# Mutating a nanobody against an antibiotic biosynthesis monooxygenase

Our target is an antibiotic biosynthesis monooxygenase from the Terrabacteria group: MGFRRAPLNDLYTHGRWVVKEGAQEKLRAAWQEFAEWTSENVPGAIPGQARLLEDLDDPRVFYSFGPWESLEAIAAWRANPGFQERIGRIREVLDSVETHTLRTVVAR

We start from this nanobody, numbered sequentially rather than by an antibody scheme: QVQLVESGGGLVRTGGSLRLSCAASGSSFSLEDMKWYRQAPGLQREWIATISMIGKTEYASSVEGRFTGSRENEETVYLYLNNLEPEDTAVYYCEVFDPFFDKTYWGQGTQVTVSS

Predicted structure:
């Protein structure tokens, strides 16, 4: 069925992560553990589709996108003690982070 | 990192109405629950309303039915105060918790005074 498409994700959490000099591998590892924990422990996380992307123009910058079933799921994720534990460890390897909650307005 | 500014307070007669605003700003602010508290002189600060990140509202029993919260966007919420009574006289504060930094932010407050 070439004209049918999977339902599109509506909601994303997004981060722009700036790592301390030389901490790229530490971020990759910590973020992967965080994403695996999220998928296994937070209802409403959409498994297998979270991404951490490196900025090819700036080796200290990474972008993440994670799709979610609902705003309620995002709220529960942020309220989970496991979130605080893991974000705390990730912050140790960052110079800065910006976060956003996004809704799809165009999809193709 | 997050700044909250309340506005819209003032002097109003019993039975009157006001609209309070809370505007969030800052480089790290994202969509979160925003809460309203108030503090009358000599009393503890009391929670009165939550406007969740999804736009759902909850109220303390002391104000339910008279106060209505709404979210304009990710940065701004309102609290509509109706049928005000002298016991509603207080400084009204908004509050947000930032889970990425494990930190609670408060505004400076806006005074509501209800005269007999």
């Amino acid at each position: 069925m070439g004209f049918r498409r999977a339902p599109l994700n509506d909601l994303y959490t997004h981060g722009r992560w700036v790592v301390k000099e030389g901490a790229q591998e530490k971020l990759r590892a910590a973020w992967q553990e965080f994403a695996e924990w999220t998928s296994e422990n937070v209802p409403g996380a959409i498994p297998g589709q979270a991404r951490l992307l490196e900025d090819l123009d700036d080796p200290r910058v990474f972008y993440s996108f994670g799709p979610w079933e609902s705003l309620e799921a995002i709220a529960a994720w942020r309220a989970n003690p496991g979130f605080q534990e893991r974000i705390g460890r990730i912050r140790e390897v960052l110079d800065s982070v910006e976060t956003h909650t996004l809704r799809t307005v165009v999809a193709r | 990192q997050v700044q909250l500014v309340e506005s819209g307070g003032g002097l109003v007669r019993t039975g009157g109405s006001l609209r309070l605003s809370c505007a969030a700003s800052g480089s790290s602010f994202s969509l979160e629950d925003m809460k309203w508290y108030r503090q009358a002189p000599g009393l503890q600060r009391e929670w009165i309303a939550t406007i969740s990140m999804i736009g759902k509202t909850e109220y303390a029993s002391s104000v339910e039915g008279r106060f209505t919260g709404s979210r304009e966007n990710e940065e701004t919420v309102y609290l509509y105060l109706n049928n005000l009574e002298p016991e509603d006289t207080a400084v009204y504060y908004c509050e947000v918790f930032d889970p990425f930094f494990d930190k609670t932010y408060w505004g400076q407050g806006t005074q509501v005074t209800v005269s007999s």

Nothing here comes from measurement; every structure and every effect is a prediction.

## 1. M53L, F100Y, D102S

We begin with M53L, F100Y and D102S, which are predicted to weaken binding greatly. In the starting binder, Met53 rests on target Ile74 and Ala75, Phe100 lies against target Phe83, Ile87 and Thr99, and Asp102 grazes target Gln84. Tyrosine's hydroxyl may suit that largely nonpolar patch poorly, but the mutant cannot be placed reliably. The start remains our working design.

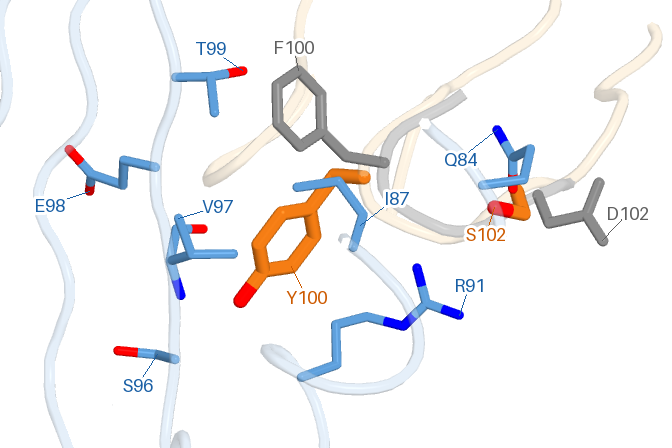
F100Y and D102S overlaid on the earlier pose near target Gln84, Ile87 and Thr99, with old side chains gray, new ones orange and target residues blue. These views use one predicted model apiece and draw its polar contacts as dashes; some don't hold up in repeat predictions, and the text doesn't count them.

## 2. F29N, L31Y, M53Y

F29N, L31Y and M53Y are also predicted to weaken binding sharply. Binder Phe29 only brushes the target, but Leu31 touches target Thr101 and Met53 sits against a helix. Two tyrosines may be too bulky there, though we have no dependable pose to check.

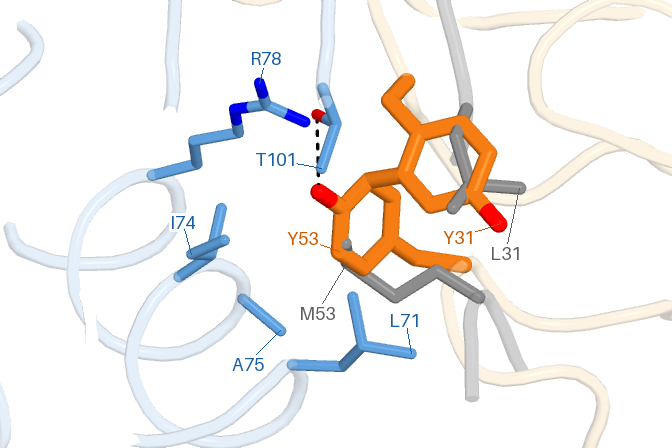
M53Y and L31Y near target Leu71, Ile74, Ala75 and Thr101.

## 3. M53L, P99S

Pairing M53L with P99S is predicted to weaken binding severely. Binder Pro99 leans on target Arg78, and its backbone hydrogen-bonds to target Gln84. Serine might loosen this CDR3 loop, or branched leucine might fit worse than methionine; the mutant's placement is too uncertain to tell.

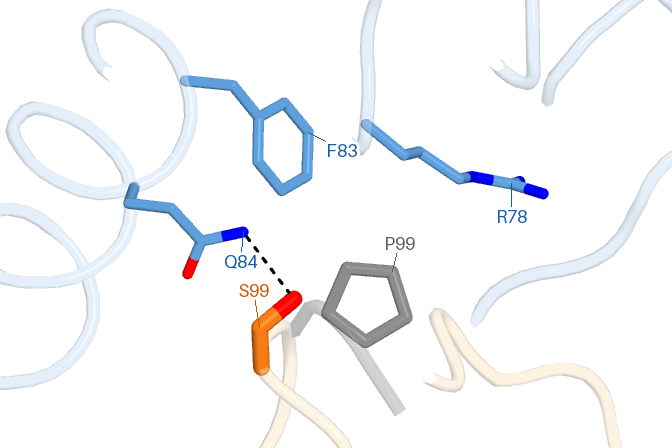
P99S beside target Arg78, Phe83 and Gln84.

## 4. S30A, L31A, I54F

With S30A, L31A and I54F, predicted binding is again much weaker, and no convincing pose emerges. The alanines trim CDR1 side chains near target Thr99 and Thr101, while phenylalanine may crowd target Leu71 and Glu72, where binder Ile54 sits.

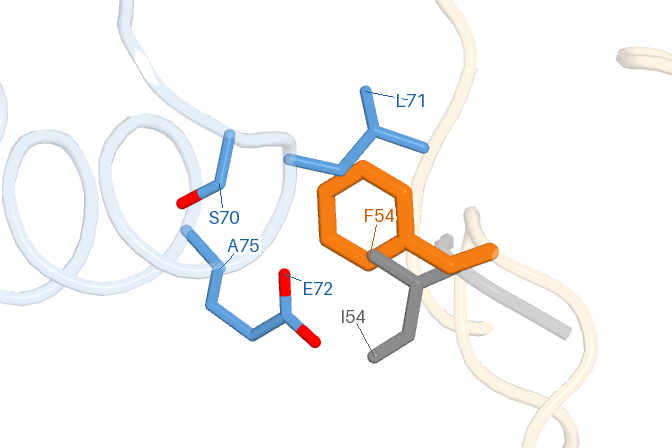
I54F overlaid on the earlier pose, near target Leu71, Glu72 and Ala75.

## 5. S30N, F100M

Next come S30N and F100M, which are predicted to strengthen binding. Where binder Ser30 only skims the surface, Asn30 hydrogen-bonds to target Thr99 and Thr101, including the latter's backbone, and lies against target His100. Its longer amide side chain seems well matched to this polar strand.

Binder Met100 trades target Phe83 for Val97 and keeps the backbone hydrogen bond to target Arg91. We cannot divide the credit, and both mutations enter the working design.

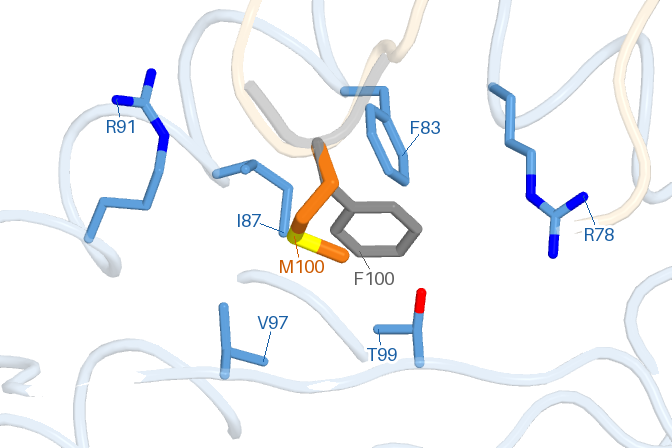
F100M among target Phe83, Ile87, Arg91, Val97 and Thr99.

## 6. S27H, F101H

S27H with F101H is predicted to weaken binding greatly. Binder Ser27 hardly reaches target Glu98, whereas Phe101 covers target Arg91 and Val97. Without a trustworthy pose for the histidines, the contacts leave the loss unexplained.

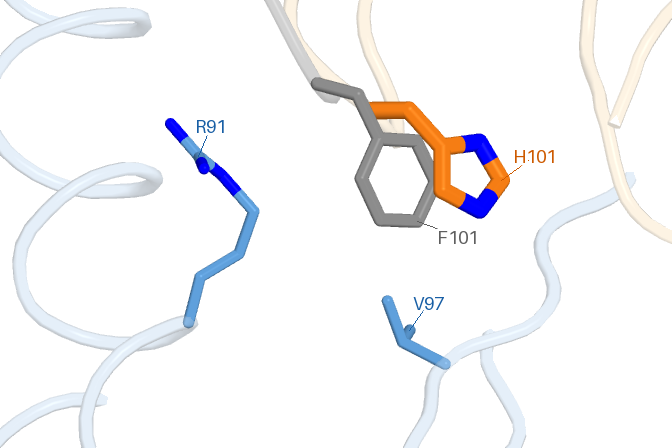
F101H overlaid on the earlier pose, beside target Arg91 and Val97.

## 7. S28G, M100F, F101N

Now take S28G, M100F and F101N, together predicted to strengthen binding. Binder Gly28 gains a backbone hydrogen bond to target Glu98. Binder Asn101 exchanges phenylalanine's packing for a hydrogen bond to the backbone of target Val97. The restored Phe100 reaches target Trp17 and Trp77 as well as Phe83, Ile87 and Thr99. Meanwhile, binder Pro99 leaves target Arg78 and switches its backbone bond from target Gln84 to Arg91.

Notice that the same ring now touches more than it does in the starting design. Perhaps a smaller neighbour lets it settle deeper. We carry all three mutations forward.

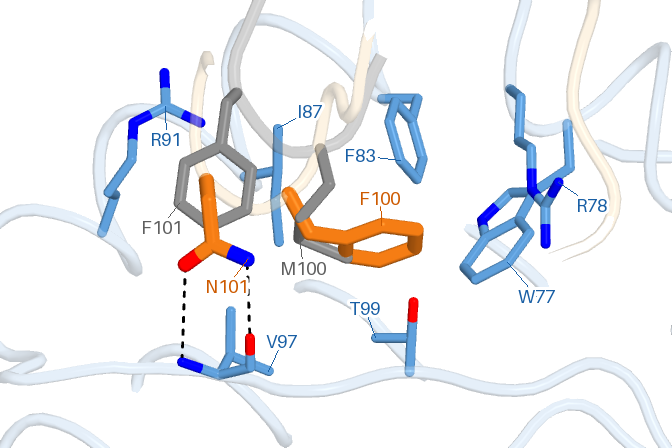
M100F and F101N near target Trp77, Phe83, Ile87 and Val97.

## 8. F97Y, P99V, D102W

The combination of F97Y, P99V and D102W is predicted to strengthen binding. In the working design, Asp102 lies against target Arg91. Trp102 keeps that contact, adds target Gly88 and hydrogen-bonds to target Gln84. A broad indole plausibly suits the helix surface that glycine leaves open.

Binder Val99 keeps target Phe83 and picks up target Arg78, but loses the backbone bond to Arg91. Binder position 97 makes no lasting contact with either side chain. All three join the working design.

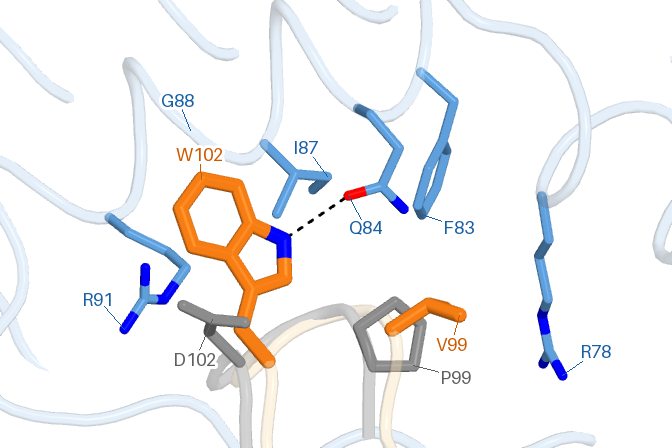
P99V and D102W against target Arg78, Phe83, Gln84, Gly88 and Arg91.

## 9. F29Q, F100L, N101D

F29Q, F100L and N101D are predicted to weaken binding drastically. The mutant has no reliable pose, so we reason from the old contacts. Leucine may underfill the aromatic pocket around binder Phe100, and aspartate's side chain cannot donate a hydrogen bond to the backbone of target Val97.

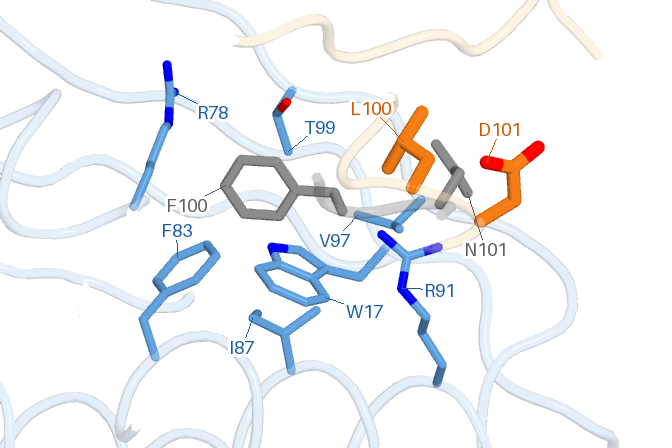
F100L and N101D near target Trp17, Phe83, Arg91 and Val97.

## 10. F29L, E32S

For F29L with E32S, the prediction is weaker binding. Binder Leu29 preserves the backbone hydrogen bond to target His100. Binder Ser32, however, scarcely reaches target Arg78, with which Glu32 forms a salt bridge. Losing that charge pair is the likelier cause.

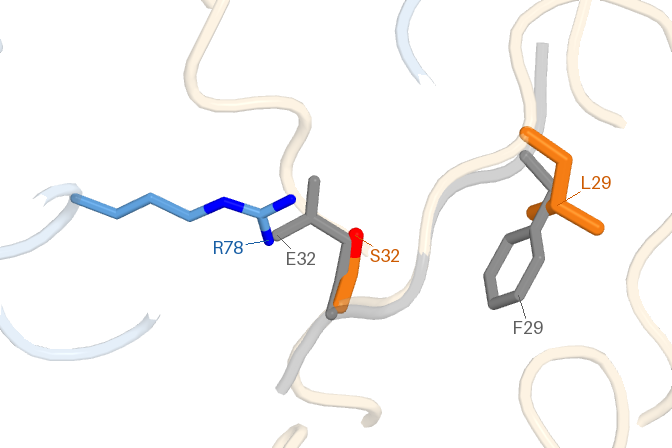
F29L and E32S with target Arg78.

## 11. G28L, F29R, F100T

Introduce G28L, F29R and F100T, and predicted binding weakens steeply, with no clear pose. Threonine is probably too small to replace binder Phe100 among the target's aromatic rings. The two CDR1 mutations may also disturb the loop beside target Glu98 through His100.

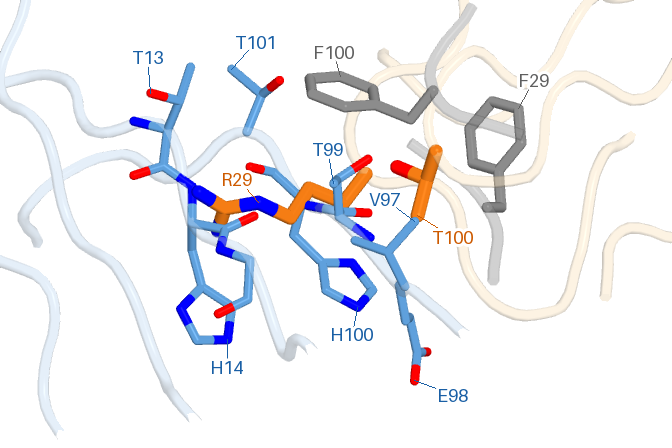
F100T and F29R overlaid on the earlier pose, along target Val97 through Thr101.

## 12. N30S, N101F, W102D

N30S, N101F and W102D restore three starting residues and are predicted to weaken binding greatly. Binder Ser30 hydrogen-bonds to target Arg78 but gives up the bonds to both threonines. Binder Phe101 touches target Val97 without bonding to its backbone, and Asp102 only grazes target Arg91.

Unchanged residues lose contacts too: binder Leu31, Met53 and Phe100 part from target Leu71, Arg78 and Trp77, respectively. This suggests that all three loops sit less snugly.

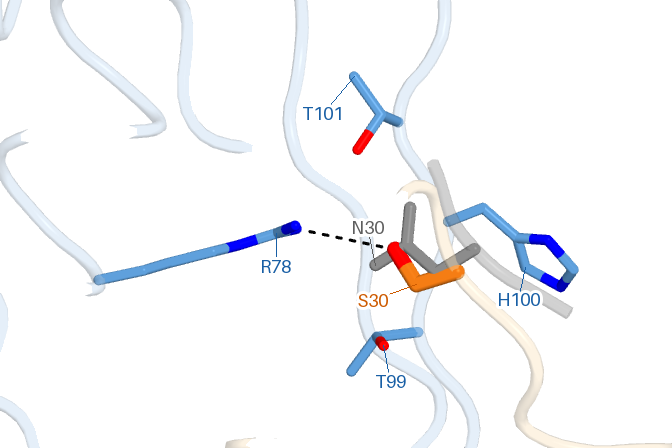
N30S near target Arg78, Thr99, His100 and Thr101.

## 13. F29L, N30L, N101W

This mutant carries F29L, N30L and N101W, and is predicted to weaken binding severely. Its placement is uncertain, but it removes both binder asparagines that hydrogen-bond to the strand from target Val97 to Thr101. Greasier side chains probably cannot compensate.

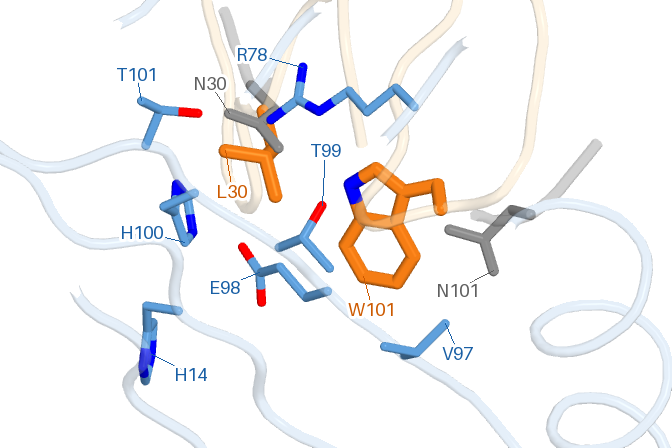
N30L and N101W overlaid on the earlier pose, near target Val97, Thr99 and Thr101.

## 14. N30H, M53N, N101D

N30H, M53N and N101D give far weaker predicted binding and no credible pose. The same two amides are lost. In addition, a short, polar Asn53 seems a poor substitute for methionine against target Ile74, Ala75 and Arg78.

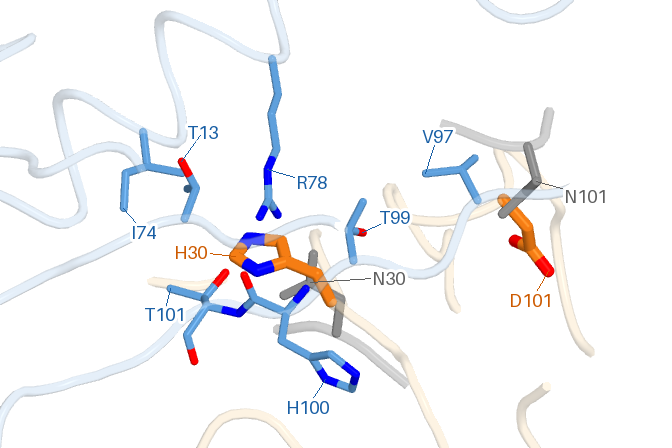
N30H and N101D overlaid on the earlier pose, near target Arg78, Val97 and Thr101.

## 15. N30L, E32Y

Together, N30L and E32Y are predicted to weaken binding sharply. Binder Leu30 has no polar group to replace asparagine's bonds and makes no persistent contact. Binder Tyr32 hydrogen-bonds to target Thr99, apparently too little to offset those losses and the missing salt bridge to target Arg78. Binder Leu31 and Met53 also lose target Leu71 and Arg78, respectively.

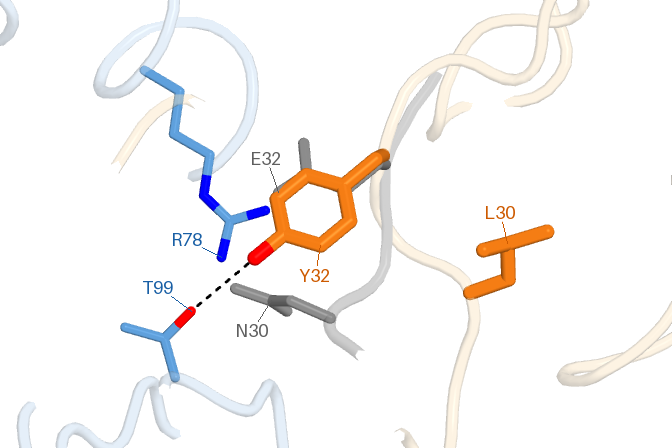
N30L and E32Y near target Arg78 and Thr99, with the old binder overlaid on the new pose.

## 16. G28L, F29I, F100I

With G28L, F29I and F100I, binding is predicted to weaken greatly, and the pose is unresolved. Isoleucine is hydrophobic but may lack the reach of binder Phe100 toward target Trp17 and Trp77. Replacing binder Gly28 could also strain CDR1.

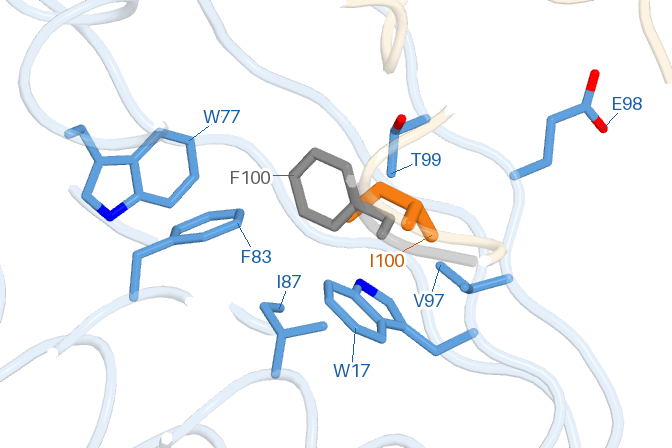
F100I overlaid on the earlier pose, among target Trp17, Trp77, Phe83 and Ile87.

## What the predictions favor

Our best design is mutant 8, carrying S28G, S30N, F97Y, P99V, F101N and D102W: QVQLVESGGGLVRTGGSLRLSCAASGSGFNLEDMKWYRQAPGLQREWIATISMIGKTEYASSVEGRFTGSRENEETVYLYLNNLEPEDTAVYYCEVYDVFNWKTYWGQGTQVTVSS

It is predicted to bind far more strongly than the start, with moderate confidence in the modelled interface.

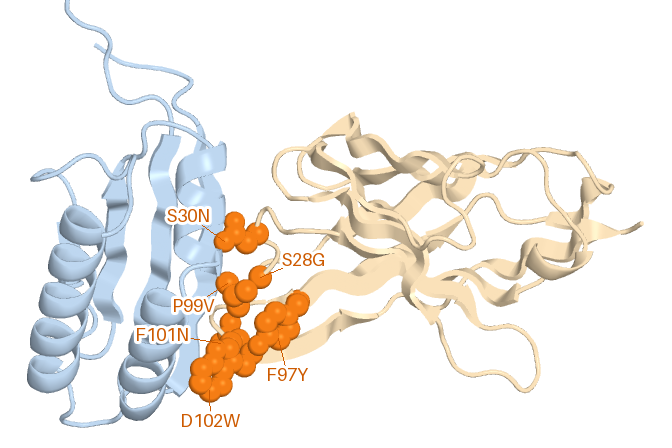
The final complex, with the target pale blue, the binder pale orange and side chains that differ from the start as orange spheres.

So what does this target want? Every mutant changes several residues, so lessons about single positions are inferences. The predictions favor phenylalanine at binder position 100, in the pocket lined by target Trp17, Trp77, Phe83 and Ile87, although methionine appears tolerated. They favor asparagines at binder positions 30 and 101 to hydrogen-bond along the target strand, and glutamate at 32 to pair with target Arg78. Against the helices, they favor hydrophobic side chains: binder Leu31, Met53, Ile54, Val99 and Trp102. Binder Glu74, in the framework, adds a salt bridge to target Arg103 that no mutant tests.

The predictions argue against replacing either asparagine, removing the charge at binder position 32, or exchanging Met53. They also disfavor combinations with leucine, isoleucine, threonine or tyrosine at binder position 100, where shape seems to matter alongside hydrophobicity.